The target was holo-[acyl-carrier-protein] synthase from a Tissierellia bacterium: MNIGVDLCHIPRVARLIERRPSFLSRFFTDQEQACFQGAQTVAAHFALKEAFAKALGTGVVGFDLIEVEVLRRDSGAPYILVHGRAKARLNEQGYEDILCSMSHEKDYAIGMVVLK

The starting design was a 92-residue helical minibinder: GRAEQIRLADRLVDLSRQIDADPEREAELLKEFKEIYKKLYRVFVADGNPSRDYMDGVIRQRARALGVTDKVVLVEGMMDAAEELAAELAAQ

Backbone model:
Amino acid sequence: MNIGVDLCHIPRVARLIERRPSFLSRFFTDQEQACFQGAQTVAAHFALKEAFAKALGTGVVGFDLIEVEVLRRDSGAPYILVHGRAKARLNEQGYEDILCSMSHEKDYAIGMVVLK
Amino acid sequence: GRAEQIRLADRLVDLSRQIDADPEREAELLKEFKEIYKKLYRVFVADGNPSRDYMDGVIRQRARALGVTDKVVLVEGMMDAAEELAAELAAQ
């Protein structure tokens, strides 16, 4: 079992999206982008992707963050699906479940991931 | 080699921290960031791995190892530098 936590500055994300729209296509699937309601949503999803990378506990560079897809249940609760090399890395370490949560307040979004 | 890759990646992370701490110096610091990014790419090519995606992963891993919690400034700098690098490679 392992845990990862990450913070993301919402105003910087908003500025990055405005200056560089390719940020969204670089890091988020079309399905993820369809769910975005503003920079705070993007920031929270990005924080969860980084929290997942931290939770793997590897210096591993063998996957891209777009492979870590953050989606929403009807309740609004986030869940994570992994693809490609991210999925391979998760399986290699013997993790079967990805638990996650996110929140934001003022200028920051936070993401937390537990792998078990 | 590996030591030079890590040293340059750590410099990029450090520059992103400086940009985050002092936005008024962003233009100056971003100029240096872009040059270090391109130099790092040349090191990866010389070491037999011309994959920019792999190199970007190494940079992000170094940010995690160095305790950076908000990587948005670093990611923006990397995207800016990658566009400049791509333009230079296309002009060859």

At the binding site, the target offered a positively charged stretch of Arg12, Arg15, Arg19 and Arg20 beside a hydrophobic patch that included Val13, Leu16, Phe23 and Phe27. Nearby lay a strand running from Asp6 to His9, a helix carrying Glu50 and Lys54, and a loop around Gly59. The binder met this surface mainly with its third and fourth helices and the loop between them.

Each candidate was made from the best design so far, the baseline, and compared with it. Every structure, gain, loss and tie described here was computed rather than measured.

After A21E and E76D, the binder was predicted to bind about as before. Its position 21 made no steady contact with the target as either residue. On the fourth helix, Glu76 had paired with target Arg15 and Arg19 and rested against Leu16, whereas the shorter Asp76 paired with Arg20. Finding another arginine may have offset the loss. Neither mutation was kept.

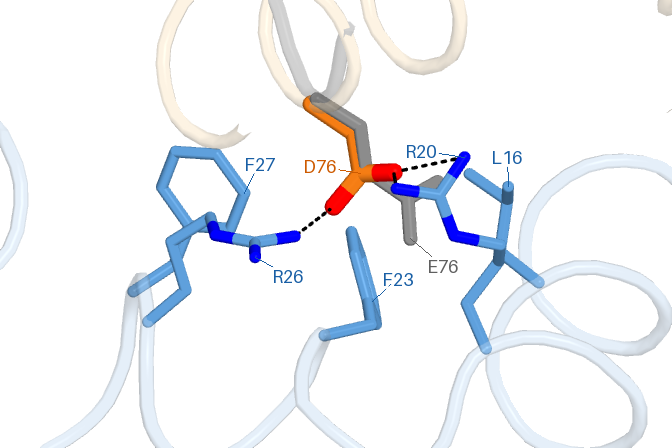
E76D near target Leu16, Arg20 and Phe23, with the old binder laid onto the new pose, the old side chain gray, the new one orange and target residues blue. Each close-up shows one of several predicted models, with close polar atoms joined by dashes; only those that persist from model to model count as bonds in the text.

Relative to the baseline, E83Q made the predicted interaction weaker. Binder Glu83, farther along the fourth helix, had formed a salt bridge with target Arg20, while Gln83 found no lasting partner. Glutamine is about the same size but neutral, so the charge was probably what mattered.

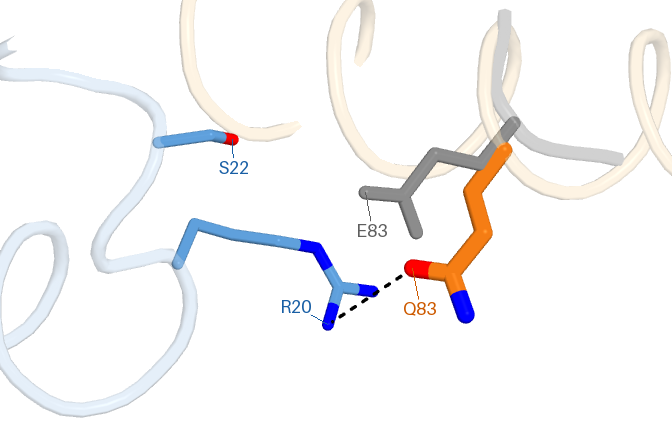
E83Q beside target Arg20 and Ser22.

With Q61R, predicted binding went down sharply. Gln61, on the binder's third helix, had lain against Gly59 and Val61 in the target's loop. The candidate could not be placed reliably on the target, so a poor fit for the longer, charged arginine is only a guess.

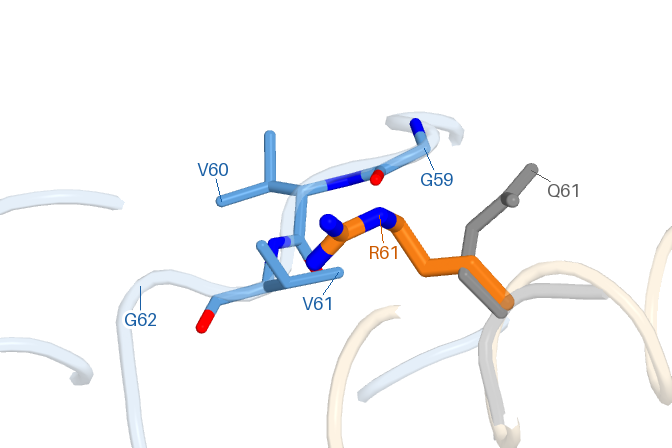
Q61R near target Gly59, Val60 and Val61, with the candidate laid onto the earlier design's pose.

For the candidate carrying D70Y and E76L, computed affinity was far lower than the baseline's. In the binder's loop, Asp70 had hydrogen-bonded to the backbone of target His9, but Tyr70 leaned on Tyr108 instead. Leu76 still touched target Leu16 but could not form the salt bridges to Arg15 and Arg19. Both mutations removed polar interactions, and their shares of the damage could not be separated.

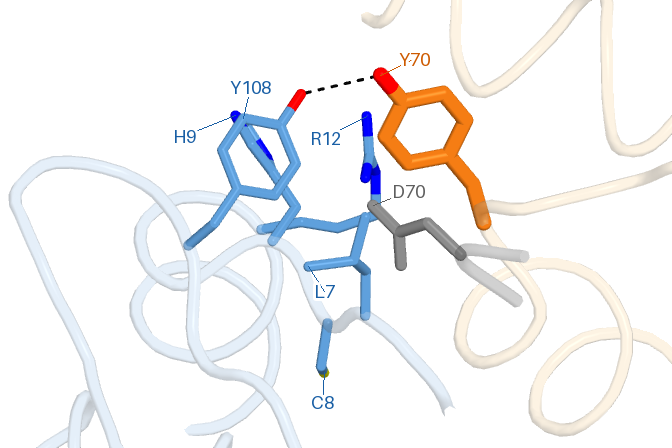
D70Y among target Leu7, Cys8, His9, Arg12 and Tyr108.

When D70L was compared with the baseline, its modelled binding was judged equivalent. Leu70 stayed against target His9 without the hydrogen bond, and binder Asp20 lost its salt bridge to Arg12. Shedding a negative charge near target Asp6 may have compensated. The starting design remained the baseline.

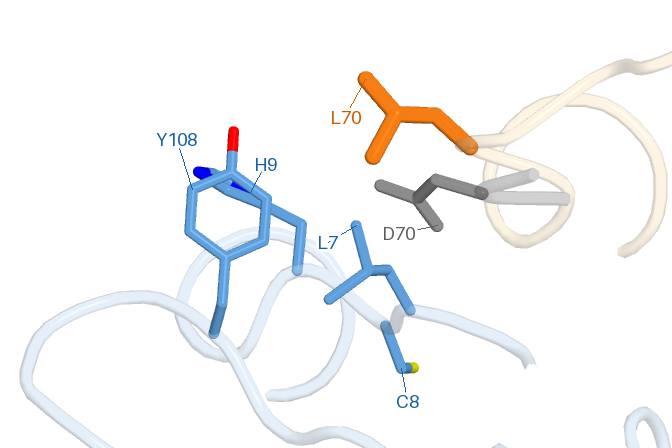
D70L beside target Leu7, Cys8, His9 and Tyr108.

Next came K71M with V75A, and the result was a tighter predicted binder than the baseline. On the fourth helix, Lys71 had formed salt bridges with target Asp6 and Glu50, but it also sat near the positive Lys54. Met71 kept the packing against Glu50 without that repulsion. Ala75 retained valine's contact with target Phe27 and let go of Phe23.

Elsewhere, binder Arg60 settled against Phe27, and Gln61 gained hydrogen bonds to the target backbone at Gly57 and Val60. A neutral residue at 71 and a smaller one at 75 may have let the helices seat better, though neither was tested alone. Both entered the baseline.

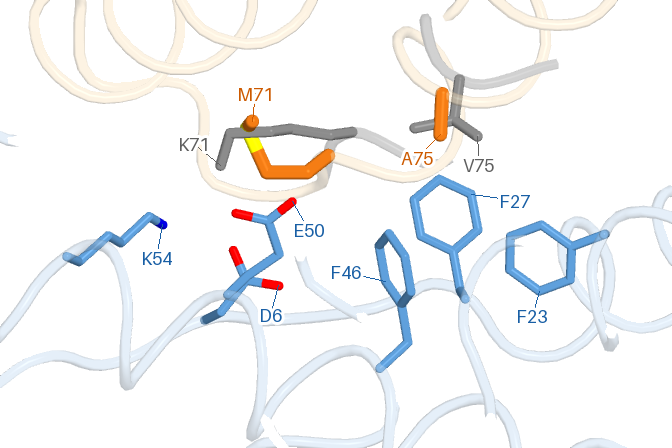
K71M and V75A among target Asp6, Phe23, Phe27, Phe46, Glu50 and Lys54.

After R60K and E76R, the binder was expected to bind far more loosely. Its Arg60 had touched target Phe27, and in this baseline Glu76 had paired with Arg12, Arg15 and Arg19. No trustworthy bound structure emerged. Putting a positive charge among those arginines is the obvious suspect, although R60K may have contributed.

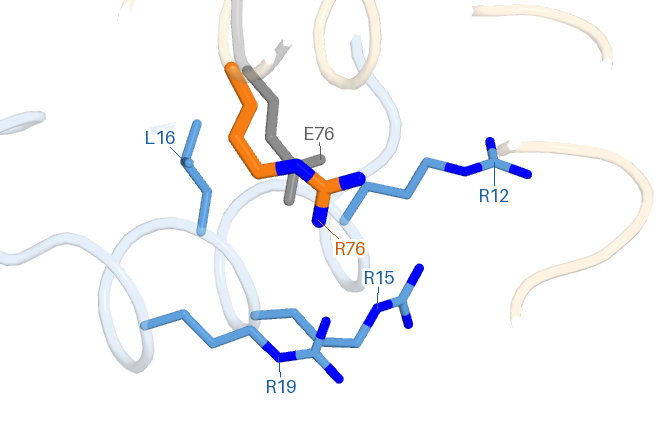
E76R with target Arg12, Arg15, Leu16 and Arg19.

Against the same baseline, E26Q with E83R made the computed interaction much weaker. Glu26, on the binder's second helix, had paired with target Arg12 and Arg15, and Glu83 with Arg20. The new contacts were too uncertain to read, but neutralizing one acid and reversing the other plausibly spoiled the match to this positive surface.

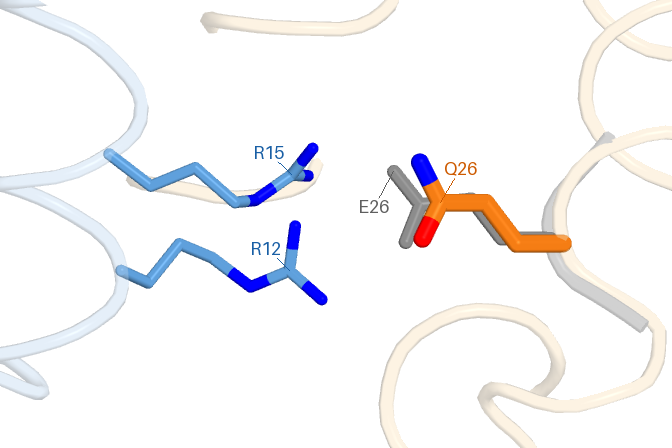
E26Q near target Arg12 and Arg15, with the candidate laid onto the earlier design's pose.

With D70N, predicted binding went up. Asn70 kept the hydrogen bond to the backbone of target His9, though not aspartate's contact with Cys8. Binder Met71 gained packing against target Asp6, while some contacts elsewhere lapsed. Asparagine may have suited the spot because it preserved the hydrogen bond while dropping the charge near Asp6, whereas leucine had only dropped the charge. The mutation was carried forward.

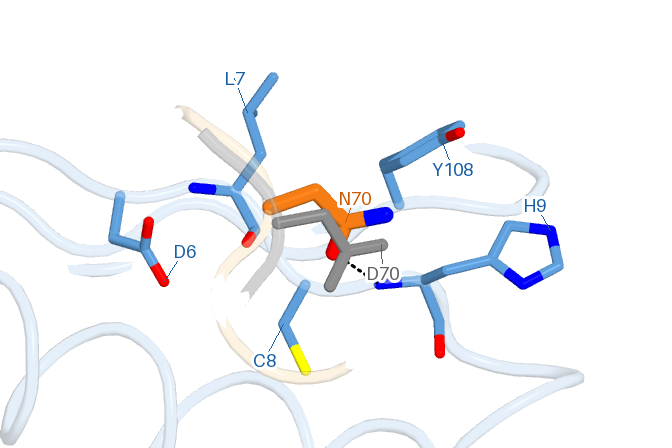
D70N beside target Asp6, Leu7, Cys8, His9 and Tyr108.

The candidate with V72L and E83Q had a far lower predicted affinity than the new baseline. Binder Val72 had nestled against target Cys8, Arg12 and Phe46, and Leu72 reached Val13 and Phe23 as well. Gln83 replaced the salt bridge to Arg20 with a hydrogen bond. Meanwhile, binder Asn70 lost its bond to His9. E83Q had already hurt on its own, but the bulkier leucine may also have pushed its neighbours out of place despite touching more of the target.

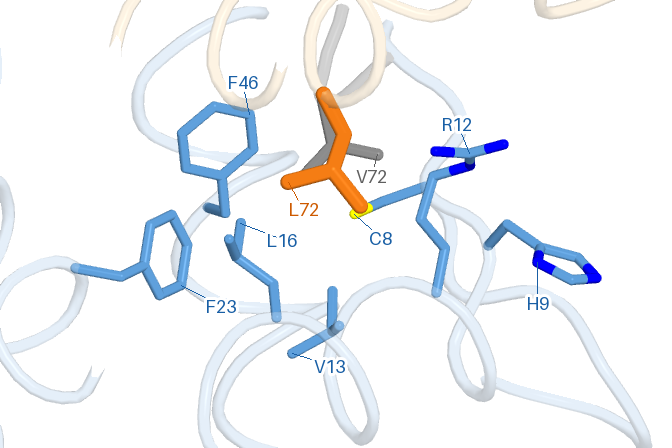
V72L among target Cys8, Arg12, Val13, Phe23 and Phe46.

Set against the baseline, R64L with E76D was judged far worse in modelled binding. On the binder's third helix, Arg64 had paired with target Glu50 and lain along Ala53 and Lys54. Leu64 kept only the Lys54 contact. Asp76 still touched target Leu16 but traded Arg12, Arg15 and Arg19 for Arg20. Since E76D had been tolerated in an earlier pairing, suspicion falls more on the loss of Arg64.

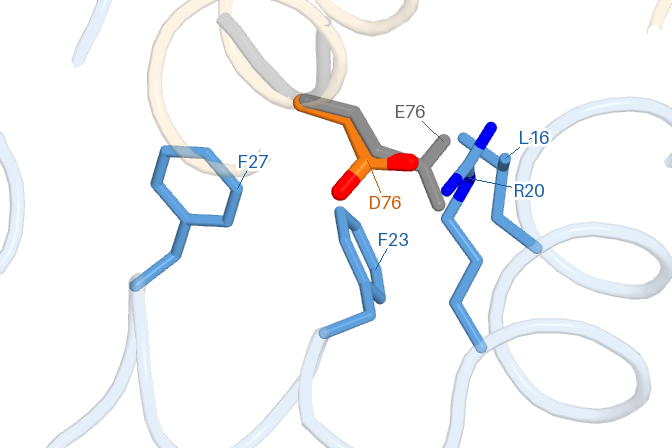
E76D near target Leu16, Arg20, Phe23 and Phe27, with the old binder laid onto the new pose.

Then came N70L, which gave a looser predicted binder than the baseline. Leu70 touched target Leu7, Cys8 and Tyr108 but gave up the hydrogen bond to the His9 backbone. Leucine had earlier tied with aspartate and now trailed asparagine, which suggests that once the charge was gone, the hydrogen bond was worth more than added hydrophobic contact.

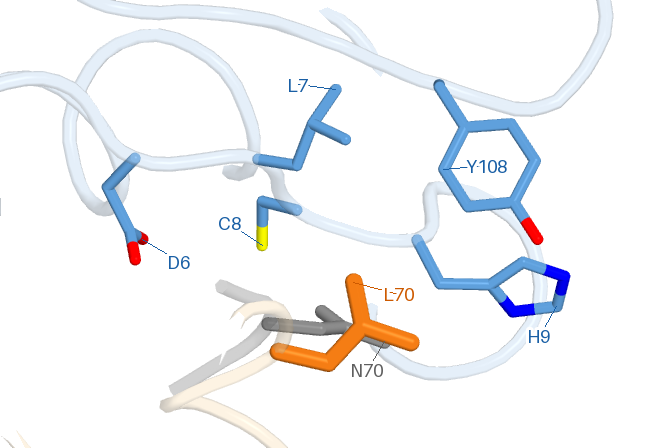
N70L alongside target Asp6, Leu7, Cys8, His9 and Tyr108.

After R64E, the binder was predicted to hold on much more loosely. Glu64 still touched target Lys54, but the salt bridge to Glu50 and the contact with Ala53 disappeared, and binder Arg60 came off Phe27. An acid facing Glu50 probably turned attraction into repulsion. A new salt bridge between binder Asp53 and target Arg85 did not rescue the candidate.

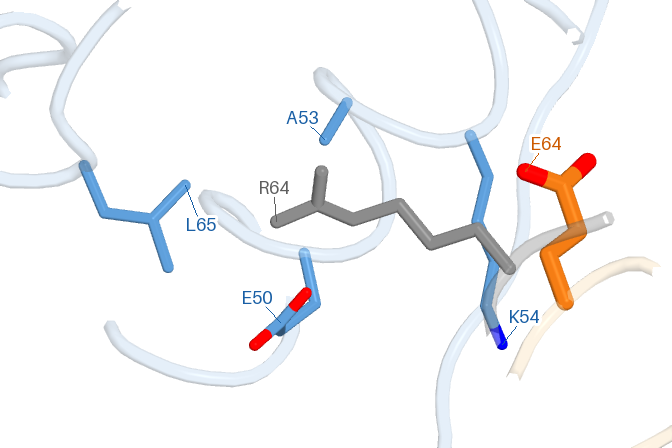
R64E with target Glu50, Ala53, Lys54 and Leu65.

Relative to the baseline, V68T made the modelled interaction stronger. This binder loop residue hydrogen-bonded to target Lys54 through its backbone both before and after, so its own contacts do not explain the gain. Nearby, the backbones of binder Asn70 and Met71 gained hydrogen bonds to target Asp6, and Asn70 took over from Thr69 in bonding backbone to backbone with Leu7. Threonine, shaped like valine but polar, may have favored a loop conformation that better matched the target's strand. It joined the baseline.

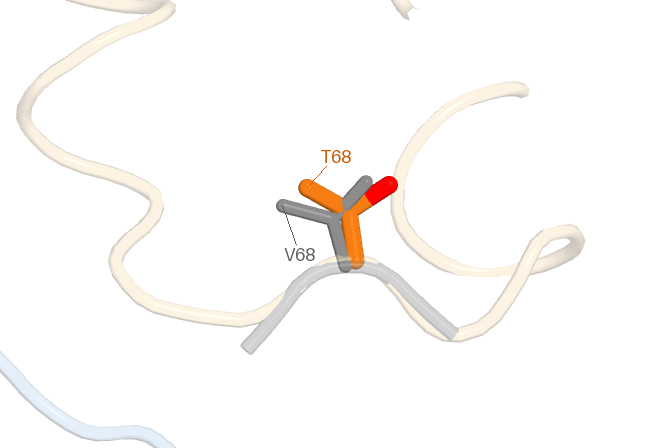
V68T, with no target residue close enough to be drawn.

With V73K, computed binding fell steeply. Val73, on the binder's fourth helix, had rested against target Arg12, which Lys73 only grazed. Binder Glu26 lost its salt bridge to that arginine, and the loop lost backbone hydrogen bonds to target Lys54 and Asp6. Repulsion between the lysine and Arg12 could have unsettled the area.

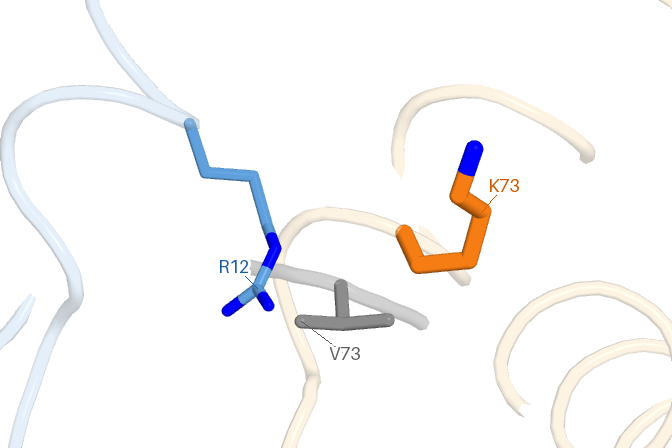
V73K next to target Arg12.

For the R64N candidate, expected affinity was lower than the baseline's. The short, neutral Asn64 touched target Lys54 but no longer engaged Glu50 or Ala53. Binder Arg60 stepped in to pair with Glu50. That substitute salt bridge, and the absence of a negative charge at 64, may explain why the loss was milder than with glutamate.

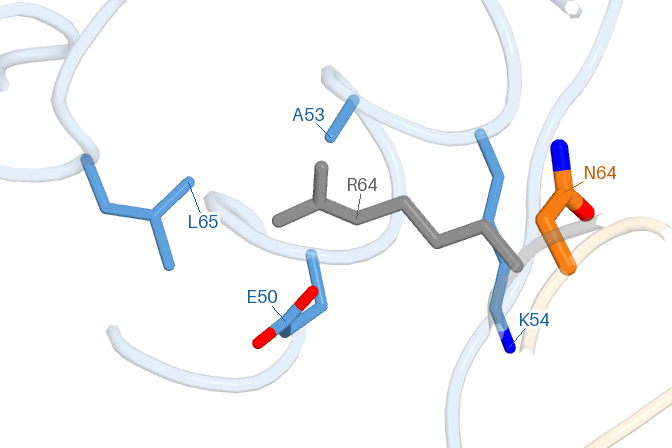
R64N beside target Glu50, Ala53, Lys54 and Leu65.

When R60D was weighed against the baseline, its predicted binding was judged far worse. Binder Arg60 had sat close to target Arg26, so an acid might have seemed a better match, yet Asp60 made no stable contact. Binder Asn70 also lost its hydrogen bonds to target Asp6, Leu7 and His9. Aspartate may have been too short to reach a partner, though the local contacts do not explain so large a drop.

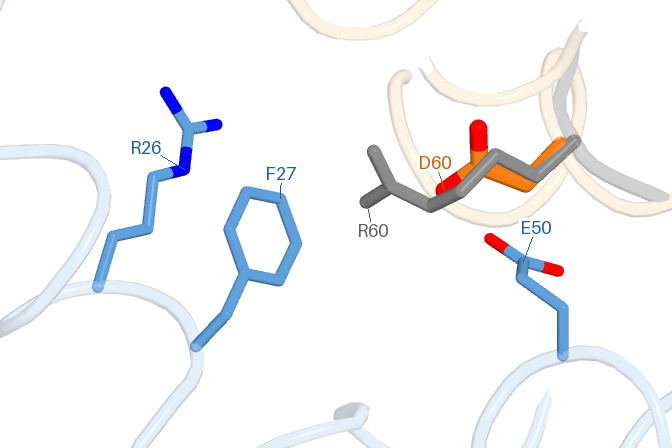
R60D with target Arg26, Phe27 and Glu50.

The candidate bearing E26M came out as a much looser predicted binder than the baseline. Binder Glu26 had formed a salt bridge with target Arg12, whereas Met26 merely brushed Arg15. Binder Asp20 picked up Arg12, but the loop lost backbone hydrogen bonds to target Lys54, Asp6 and Leu7. Glu26 may therefore have helped hold the whole binder in position.

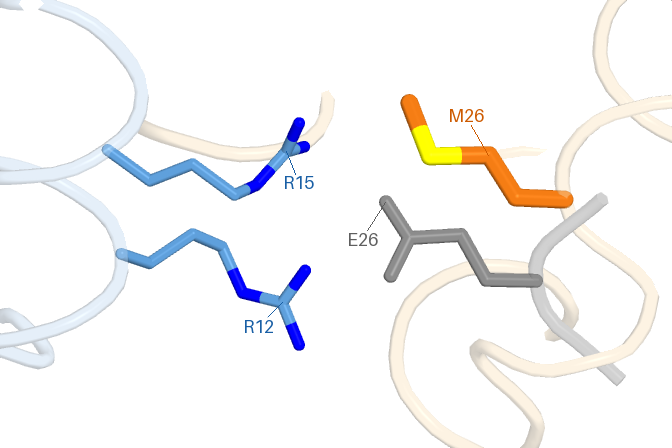
E26M near target Arg12 and Arg15.

The best design overall combined V68T, D70N, K71M and V75A. Its interface was modelled with confidence, and it was predicted to bind far better than the start. Its sequence was: GRAEQIRLADRLVDLSRQIDADPEREAELLKEFKEIYKKLYRVFVADGNPSRDYMDGVIRQRARALGTTNMVVLAEGMMDAAEELAAELAAQ

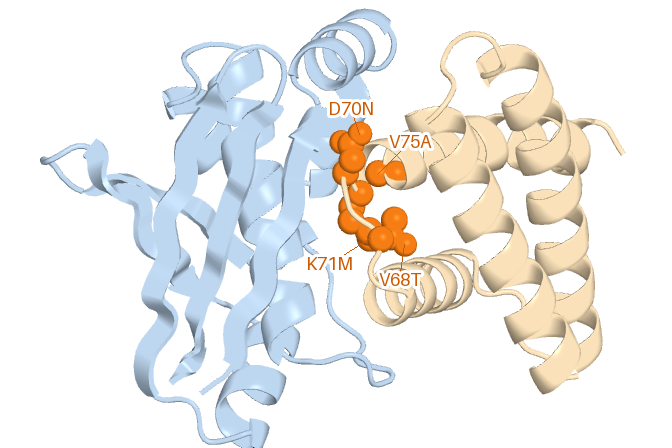
The whole final complex, with the target pale blue, the binder pale orange and the side chains changed by V68T, D70N, K71M and V75A as orange spheres.

Taken together, the predictions favored a binder that met the target's arginines with acids: Glu26 at Arg12, Glu76 at Arg12 and Arg19, Asp80 at Arg19 and Arg20, and Glu83 at Arg20. Alongside them, the binder's nonpolar Val72, Ala75 and Met79 covered the target's phenylalanines, and Val73 rested on Arg12. Neutral Met71 and small Ala75 were favored as a pair. On the third helix, the preferred residues were a long, positive Arg64 to reach target Glu50, Gln61 against the target's loop, and Arg60 despite its like-charged neighbour. In the binder's own loop, polar but uncharged Thr68 and Asn70 did best, accompanied by hydrogen bonds along the target's strand.

The predictions argued against positive charges facing the arginine stretch, removing the acids at binder positions 26 or 83, acids at 60 or 64, and arginine at 61. They also gave no reward for larger hydrophobic side chains at 70 or 72, where the extra packing came with the loss of the hydrogen bond to target His9.